# Designing a minibinder against NusB

How can a small protein cover a surface that is partly oily and partly polar? The site on NusB, a bacterial transcription antitermination protein, mixes aromatic and aliphatic side chains with glutamines and charged groups. A binder must bury the oily parts while leaving the polar ones access to water or a hydrogen-bonding partner.

All structures here are computer models, and all binding outcomes are predictions drawn from their interfaces, not measurements.

Target sequence: MSNNRSKARAAALQGLYQWQLTGQDVDTIDVGFIFQGTRGIDQAYFQELLQGVPQQQQALDECLGPFLDRPINEVDPVECTILRIGAFELLFRSDIPYRVVLNEAIELAKRFGAEHGHRYVNGILDKVARKVRAIEFQAQASRRRLQTQR

Starting binder, 94 residues: MSLEEFDERIKKLALVAAFDIIYVGDGEAGREAFKEVEKIAREIPDGEKAFEIAEKLMKEVAEKNPDLKELIDFIIKKYKKAVEEVVEQYKREQ

This is the structural model for those sequences.
Amino acid sequence: MSNNRSKARAAALQGLYQWQLTGQDVDTIDVGFIFQGTRGIDQAYFQELLQGVPQQQQALDECLGPFLDRPINEVDPVECTILRIGAFELLFRSDIPYRVVLNEAIELAKRFGAEHGHRYVNGILDKVARKVRAIEFQAQASRRRLQTQR
Amino acid sequence: MSLEEFDERIKKLALVAAFDIIYVGDGEAGREAFKEVEKIAREIPDGEKAFEIAEKLMKEVAEKNPDLKELIDFIIKKYKKAVEEVVEQYKREQ
Repeated sequence: MSNNRSKARAAALQGLYQWQLTGQDVDTIDVGFIFQGTRGIDQAYFQELLQGVPQQQQALDECLGPFLDRPINEVDPVECTILRIGAFELLFRSDIPYRVVLNEAIELAKRFGAEHGHRYVNGILDKVARKVRAIEFQAQASRRRLQTQR
Repeated sequence: MSLEEFDERIKKLALVAAFDIIYVGDGEAGREAFKEVEKIAREIPDGEKAFEIAEKLMKEVAEKNPDLKELIDFIIKKYKKAVEEVVEQYKREQ
């Protein structure tokens, strides 16, 4: 399940990078070759990301914006796409733990992004997670305080 | 569409092609070629010339990675056809 979703995120990064650069309708992106030679891609999750990120672009960019050091259109397109995927998961897939979202985004940035891009991605998404997953962070902090008080 | 838009569309197709190569190589192949294509897209105004240079770089990746060559050649052919379609559209608008 999680490895199949990891492959779906990588496939979505490829398709969404094309979408960001070309502006073509997402429905026109040819994804057939993405699955050649690659087994275990969660196709439903791939389609959720490929359709959902462009559909929610305004909400994602508003969510990311306060934590960026520059306008989002000045962020490298690869890292920008990874950030949007991560923000989508943090905002709309509460069933996915925030640590999983962050780890998956870091791995995408290491595999496909620029040198040091994974540190940039991690820094931004950690701040987003602290804001939009506050209950999950508060529960974690409370458990750690109880453990250290013993 | 303007000449600037025409050139930029072709350069963006070169970038997408080079990134597709990184994807099919699972991040292990094509990263240097992608960095060079990014530089070419910034520095060369002529989109068709930029794509010609990018195509040469991507073919070198294919030759150095025999297990990926068929997929890389398919990617190059796909985006070369896409570039030809942009060129044809631009000519009709003249």

Every replacement is made in the binder. Each variant is built on and compared with the baseline, the best design up to that point.

## Variant 1: F19I and E38D

Q: Binder F19, on helix 1, nestles among target L13, Q14, Y17, V78 and F112, while E38, on helix 2, lies near the like charge of target D76. What happens with isoleucine and aspartate in their places?

A: The variant is a far poorer predicted binder. I19 touches target Y17, P77 and V78 but misses L13, Q14 and F112, and D38 has no lasting contact. Binder F34 also loses target Y17. Removing the ring probably costs more than any relief of repulsion returns, though the replacements are not tested separately.

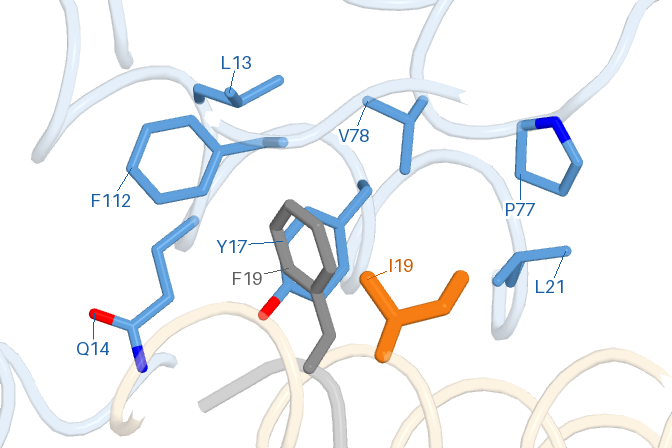
F19I beside target L13, Q14, Y17, V78 and F112, with the old side chain in gray, the new one in orange and target residues in blue. In every panel, a dashed line is a polar contact in that particular model; the text goes by what most predictions agree on, which may be fewer bonds.

## Variant 2: F34I

Q: Binder F34, on helix 2, rests against target Y17 and V78. How does isoleucine fare here?

A: It is computed to be highly unfavorable, and the baseline stays. I34 makes no steady contact with the target. Although just as oily, it seems to lack the ring's reach.

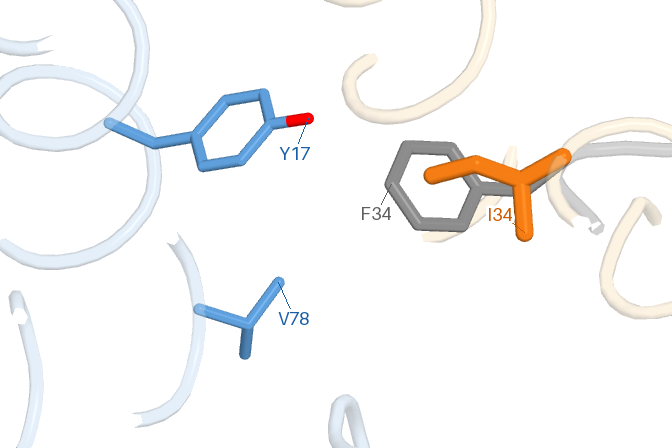
F34I with target Y17 and V78.

## Variant 3: D26L

Q: Binder D26 sits in a loop and forms a salt bridge with target R111. What does leucine do?

A: It gives a poorer predicted binder and is dropped. L26 finds no partner, and binder R31 loses its hydrogen bond to the backbone of target G113. The charge pair likely helps hold this edge in place.

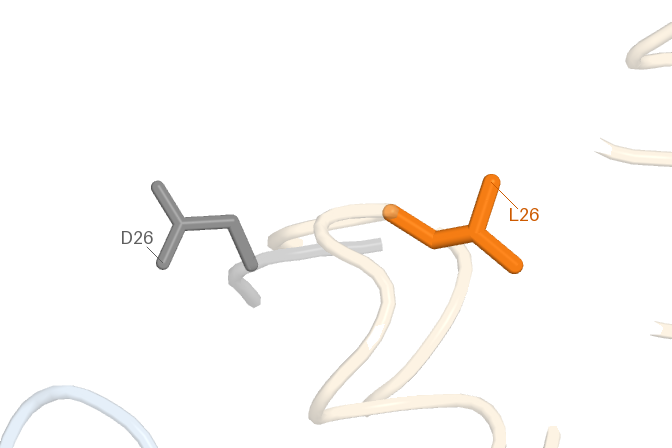
D26L, with the old binder overlaid on the new pose and no target residue near enough to draw.

## Variant 4: D20N and K91E

Q: Binder D20, on helix 1, hydrogen-bonds to target Q14 and touches F33, whereas K91, on helix 4, has no regular target contact. What follows from asparagine at 20 and glutamate at 91?

A: The pair is computed to be favorable, and both enter the baseline. N20 keeps F33 but shows no bond to Q14 in this model, E91 stays off the interface, and binder V16 gains target Y17. A neutral amide may be easier to bury beside an aromatic ring than a carboxylate, but neither replacement can be credited alone.

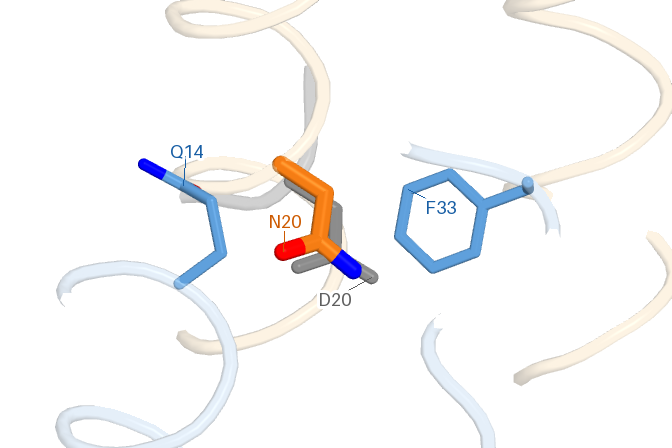
D20N with target Q14 and F33.

## Variant 5: Y79W

Q: Binder Y79, on helix 4, lies against target Q18 and hydrogen-bonds to it. How does tryptophan compare?

A: This is a better predicted binder, so W79 joins the baseline. It packs against Q18 without the hydrogen bond. Helix 1 contacts shift too: F19 gains a backbone hydrogen bond with target Q14, and N20 and V24 meet target I34, while K12 loses a bond to the target L21 backbone and V16 leaves Y17. The broader ring may seat the binder more snugly.

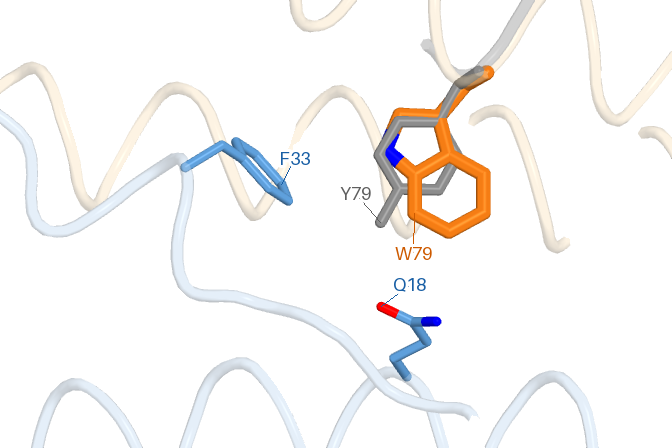
Y79W with target Q18 and F33.

## Variant 6: F34L and K78P

Q: Binder F34 covers target Y17 and V78, and binder K78, on helix 4, leans on target F33. What comes of leucine at 34 and proline at 78?

A: Predicted binding falls sharply, and neither is kept. L34 only grazes Y17, P78 has no stable contact, and the helix 1 contacts gained with W79 disappear. Both could contribute, since leucine offers less surface than phenylalanine and proline tends to disrupt helices.

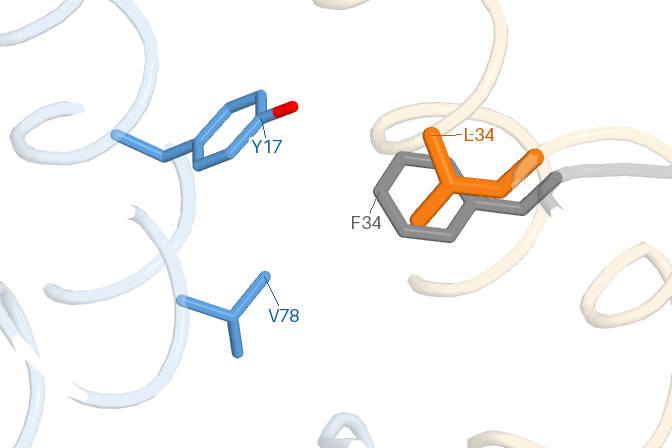
F34L with target Y17 and V78.

## Variant 7: K12M and F19H

Q: On helix 1, binder K12 touches target L21, and F19 fills the hollow lined by target L13, Q14, Y17, V78 and F112. What is the effect of methionine and histidine, respectively?

A: Together they are computed to be unfavorable and are discarded. M12 still touches L21. H19 retains Y17, V78 and F112 and hydrogen-bonds to Q14 and the F112 backbone, but loses L13. Polar bonds may not repay the lost oily packing, although M12 could share responsibility.

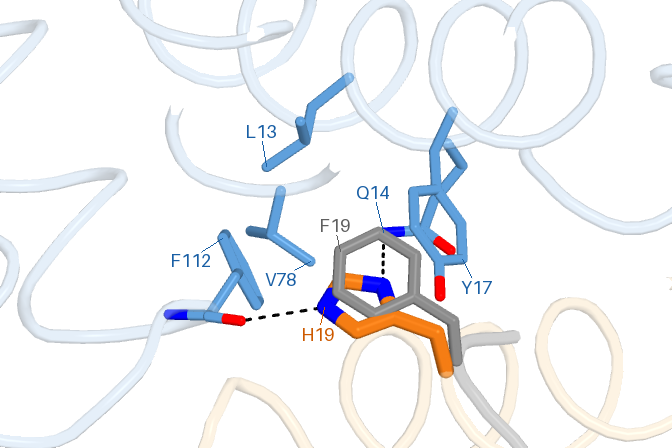
F19H with target L13, Q14, Y17, V78 and F112.

## Variant 8: F19V and R31H

Q: Binder F19 spans the hollow from target Y17 to F112, and R31, on helix 2, hydrogen-bonds to the backbone of target R111 and G113. What if they become valine and histidine?

A: The result is a much poorer predicted binder, leaving the baseline unchanged. V19 reaches only Y17. H31 touches R111 and bonds to its backbone, but loses G113. A largely vacated hollow is the likeliest cause, though the pairing prevents certainty.

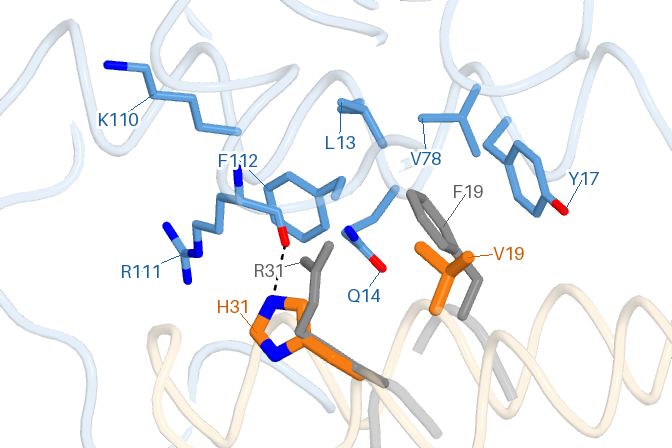
F19V and R31H with target L13, Q14, Y17, V78, R111 and F112.

## Variant 9: F19W and K78L

Q: Binder F19 occupies the hollow between target L13, Y17 and F112, and binder K78 rests on target F33. How do tryptophan at 19 and leucine at 78 fare?

A: The combination is computed to be strongly unfavorable and is set aside. W19 keeps the same neighbors and hydrogen-bonds to target Q14, while L78 hardly reaches F33. Binder K12 loses target L21, and N20 loses target I34 and the bond to Q14 that it makes in the current baseline. The bulkier ring might displace helix 1, but L78 may also matter.

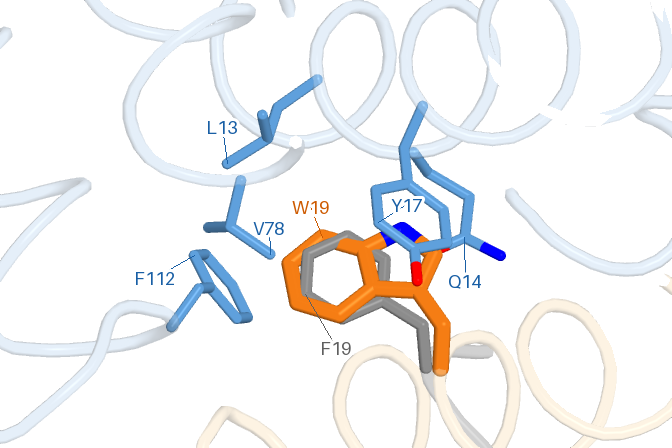
F19W with target L13, Q14, Y17, V78 and F112.

## Variant 10: I22H

Q: Binder I22, on helix 1, contacts target F112. What does histidine change?

A: Predicted binding is about the same, so I22 remains. H22 packs against F112 and adds a hydrogen bond to its backbone. That bond perhaps just offsets the cost of drawing a polar ring out of water.

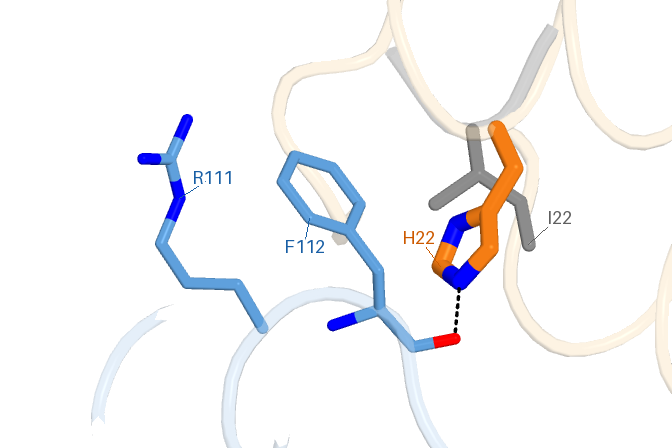
I22H with target R111 and F112.

## Variant 11: L15F and I22Y

Q: On helix 1, binder L15 meets target L21, and I22 meets target F112. What happens with phenylalanine at 15 and tyrosine at 22?

A: The variant is a poorer predicted binder and is not retained. Both old contacts survive, F15 adds target Y17, and Y22 bonds to the backbone of target R111. These contacts do not explain the decline, which cannot be assigned to either replacement.

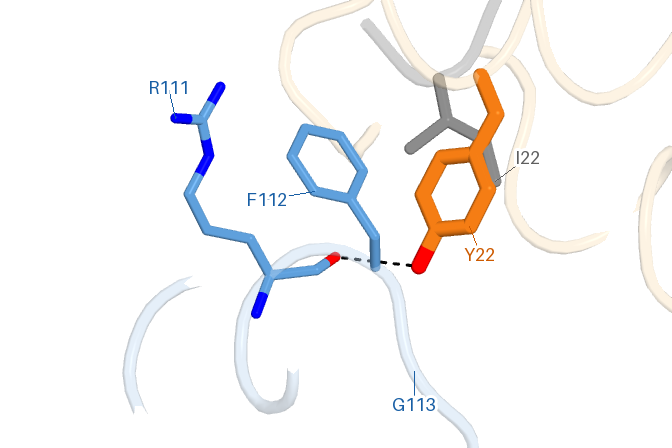
I22Y with target R111, F112 and G113.

## Variant 12: R31L and L71M

Q: Binder R31 bonds to the backbone of target R111 and G113, and L71, on helix 4, skims target F33 and Q36. How do leucine at 31 and methionine at 71 compare?

A: The pair is computed to be roughly neutral, and the baseline stands. L31 only brushes R111, F112 and G113, and M71 brushes F33. The arginine's bonds appear dispensable, unless methionine compensates for them.

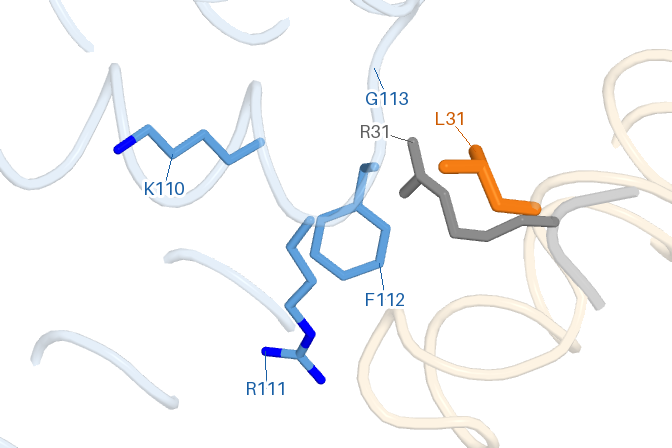
R31L with target K110, R111, F112 and G113.

## Variant 13: V16Y

Q: Binder V16, on helix 1, sits against target Q18 and L21. What does tyrosine do here?

A: It makes a far poorer predicted binder and is rejected. Y16 keeps Q18 but trades L21 for target T22. Binder Y23 gains contacts, yet F19 loses its backbone bond with target Q14, and N20 and V24 leave target I34. The large ring probably pushes helix 1 out of position.

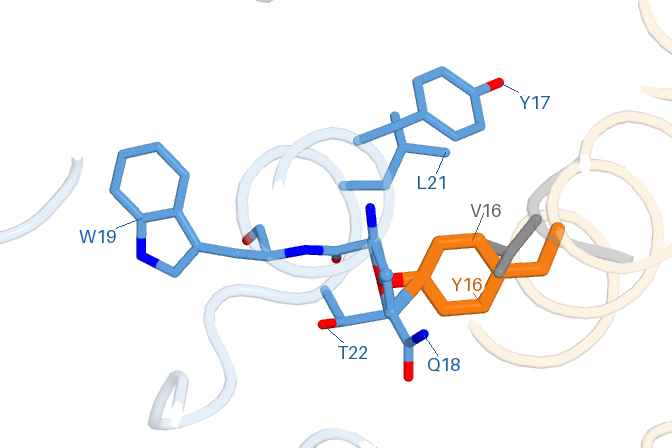
V16Y with target Y17, Q18, W19, L21 and T22.

## Variant 14: F19K

Q: Binder F19 lies among target L13, Q14, Y17, V78 and F112. What follows if it becomes lysine?

A: The replacement is computed to be very unfavorable, so F19 stays. The model yields no reliable binding arrangement from which to read contacts. Burying a charge in a mostly oily hollow would plausibly be costly.

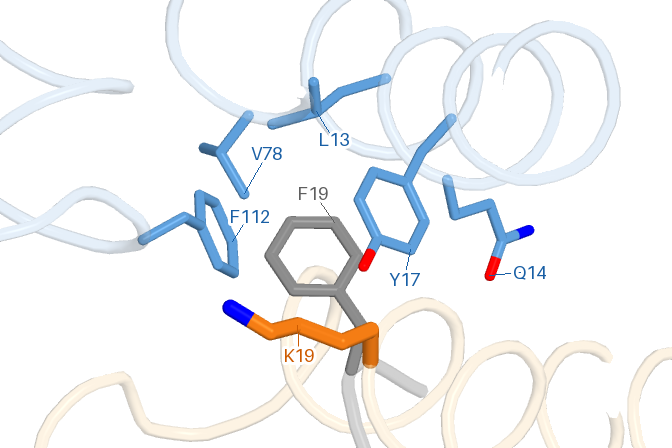
F19K with target L13, Q14, Y17, V78 and F112.

## Variant 15: L15K and I22F

Q: Binder L15 touches target L21, and binder I22 touches target F112. What about lysine at 15 and phenylalanine at 22?

A: Predicted binding hardly moves, and neither is adopted. Both new residues keep the old partners, while binder V16 gains target Y17 and R31 loses its bond to target G113. Lysine's hydrocarbon stem may stand in for leucine, with its charge left in water.

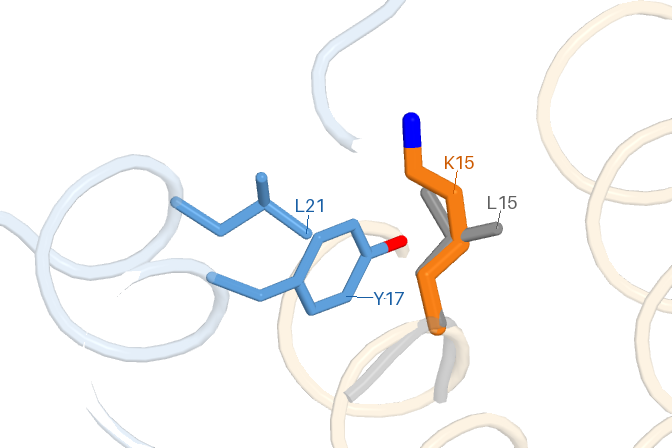
L15K with target Y17 and L21.

## Variant 16: V16L and F34L

Q: Binder V16 contacts target Q18 and L21, and binder F34 contacts target Y17 and V78. What is the effect of leucine at both positions?

A: This is a much poorer predicted binder and is not carried forward. L16 adds Y17 to the old contacts, but L34 scarcely meets Y17 or V78, and binder N20 and V24 lose target I34. The result fits the other losses of the F34 ring, though extra bulk at 16 may contribute.

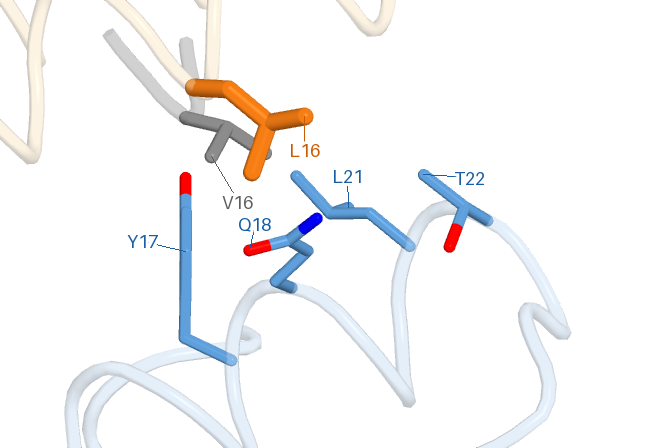
V16L with target Y17, Q18, L21 and T22.

## Variant 17: F19W

Q: Binder F19 packs against target L13, Q14, Y17, V78 and F112. How does tryptophan fare as the only replacement?

A: It is computed to be highly unfavorable, so this replacement can cause a large decline without K78L. W19 keeps all those neighbors and hydrogen-bonds to Q14. The contacts do not explain the loss, though the larger ring may fit with strain.

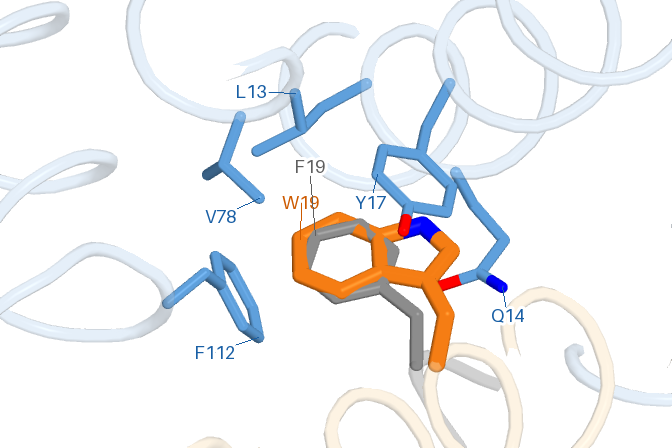
F19W with target L13, Q14, Y17, V78 and F112.

## The resulting design

The best design overall is variant 5, carrying D20N, Y79W and K91E. It is a better predicted binder than the start, and its interface is modelled with confidence.

Final sequence: MSLEEFDERIKKLALVAAFNIIYVGDGEAGREAFKEVEKIAREIPDGEKAFEIAEKLMKEVAEKNPDLKELIDFIIKKWKKAVEEVVEQYEREQ

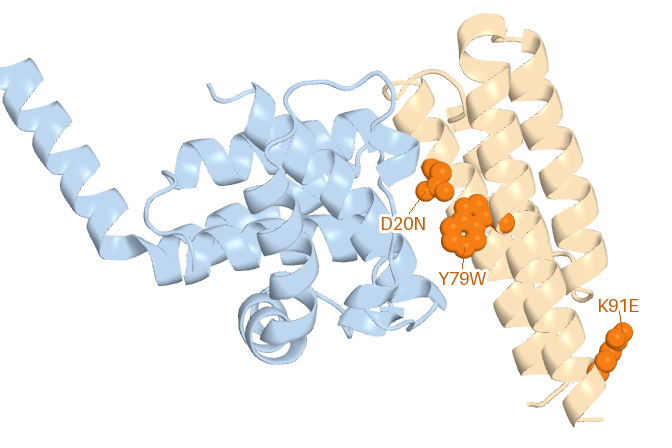
The final complex, with the target in pale blue, the binder in pale orange and side chains that differ from the start as orange spheres.

## What this target wants from a binder

The predictions favor phenylalanine at binder positions 19 and 34. F19 fills the hollow formed by target L13, Q14, Y17, V78 and F112, and F34 covers Y17 and V78 alongside it. Every variant that alters either is a poorer predicted binder. Avoid aliphatic substitutes at both, and polar, charged or larger side chains at 19.

Around this core, the models favor a small residue such as valine at binder 16, aspartate at 26 to pair with target R111, and tryptophan at 79 against target Q18. Asparagine at 20, beside target Q14, F33 and I34, is favored together with glutamate at 91. Binder Y23, V24, F74 and I75 add packing around target F33 and I34, but their importance is untested.

Binder positions 15, 22, 31 and 71 appear more tolerant, although the F15 and Y22 pair is computed to be unfavorable. Proline in helix 4 is suspect. Above all, the predictions favor well-fitted rings, and an extra hydrogen bond or contact does not by itself promise better predicted binding.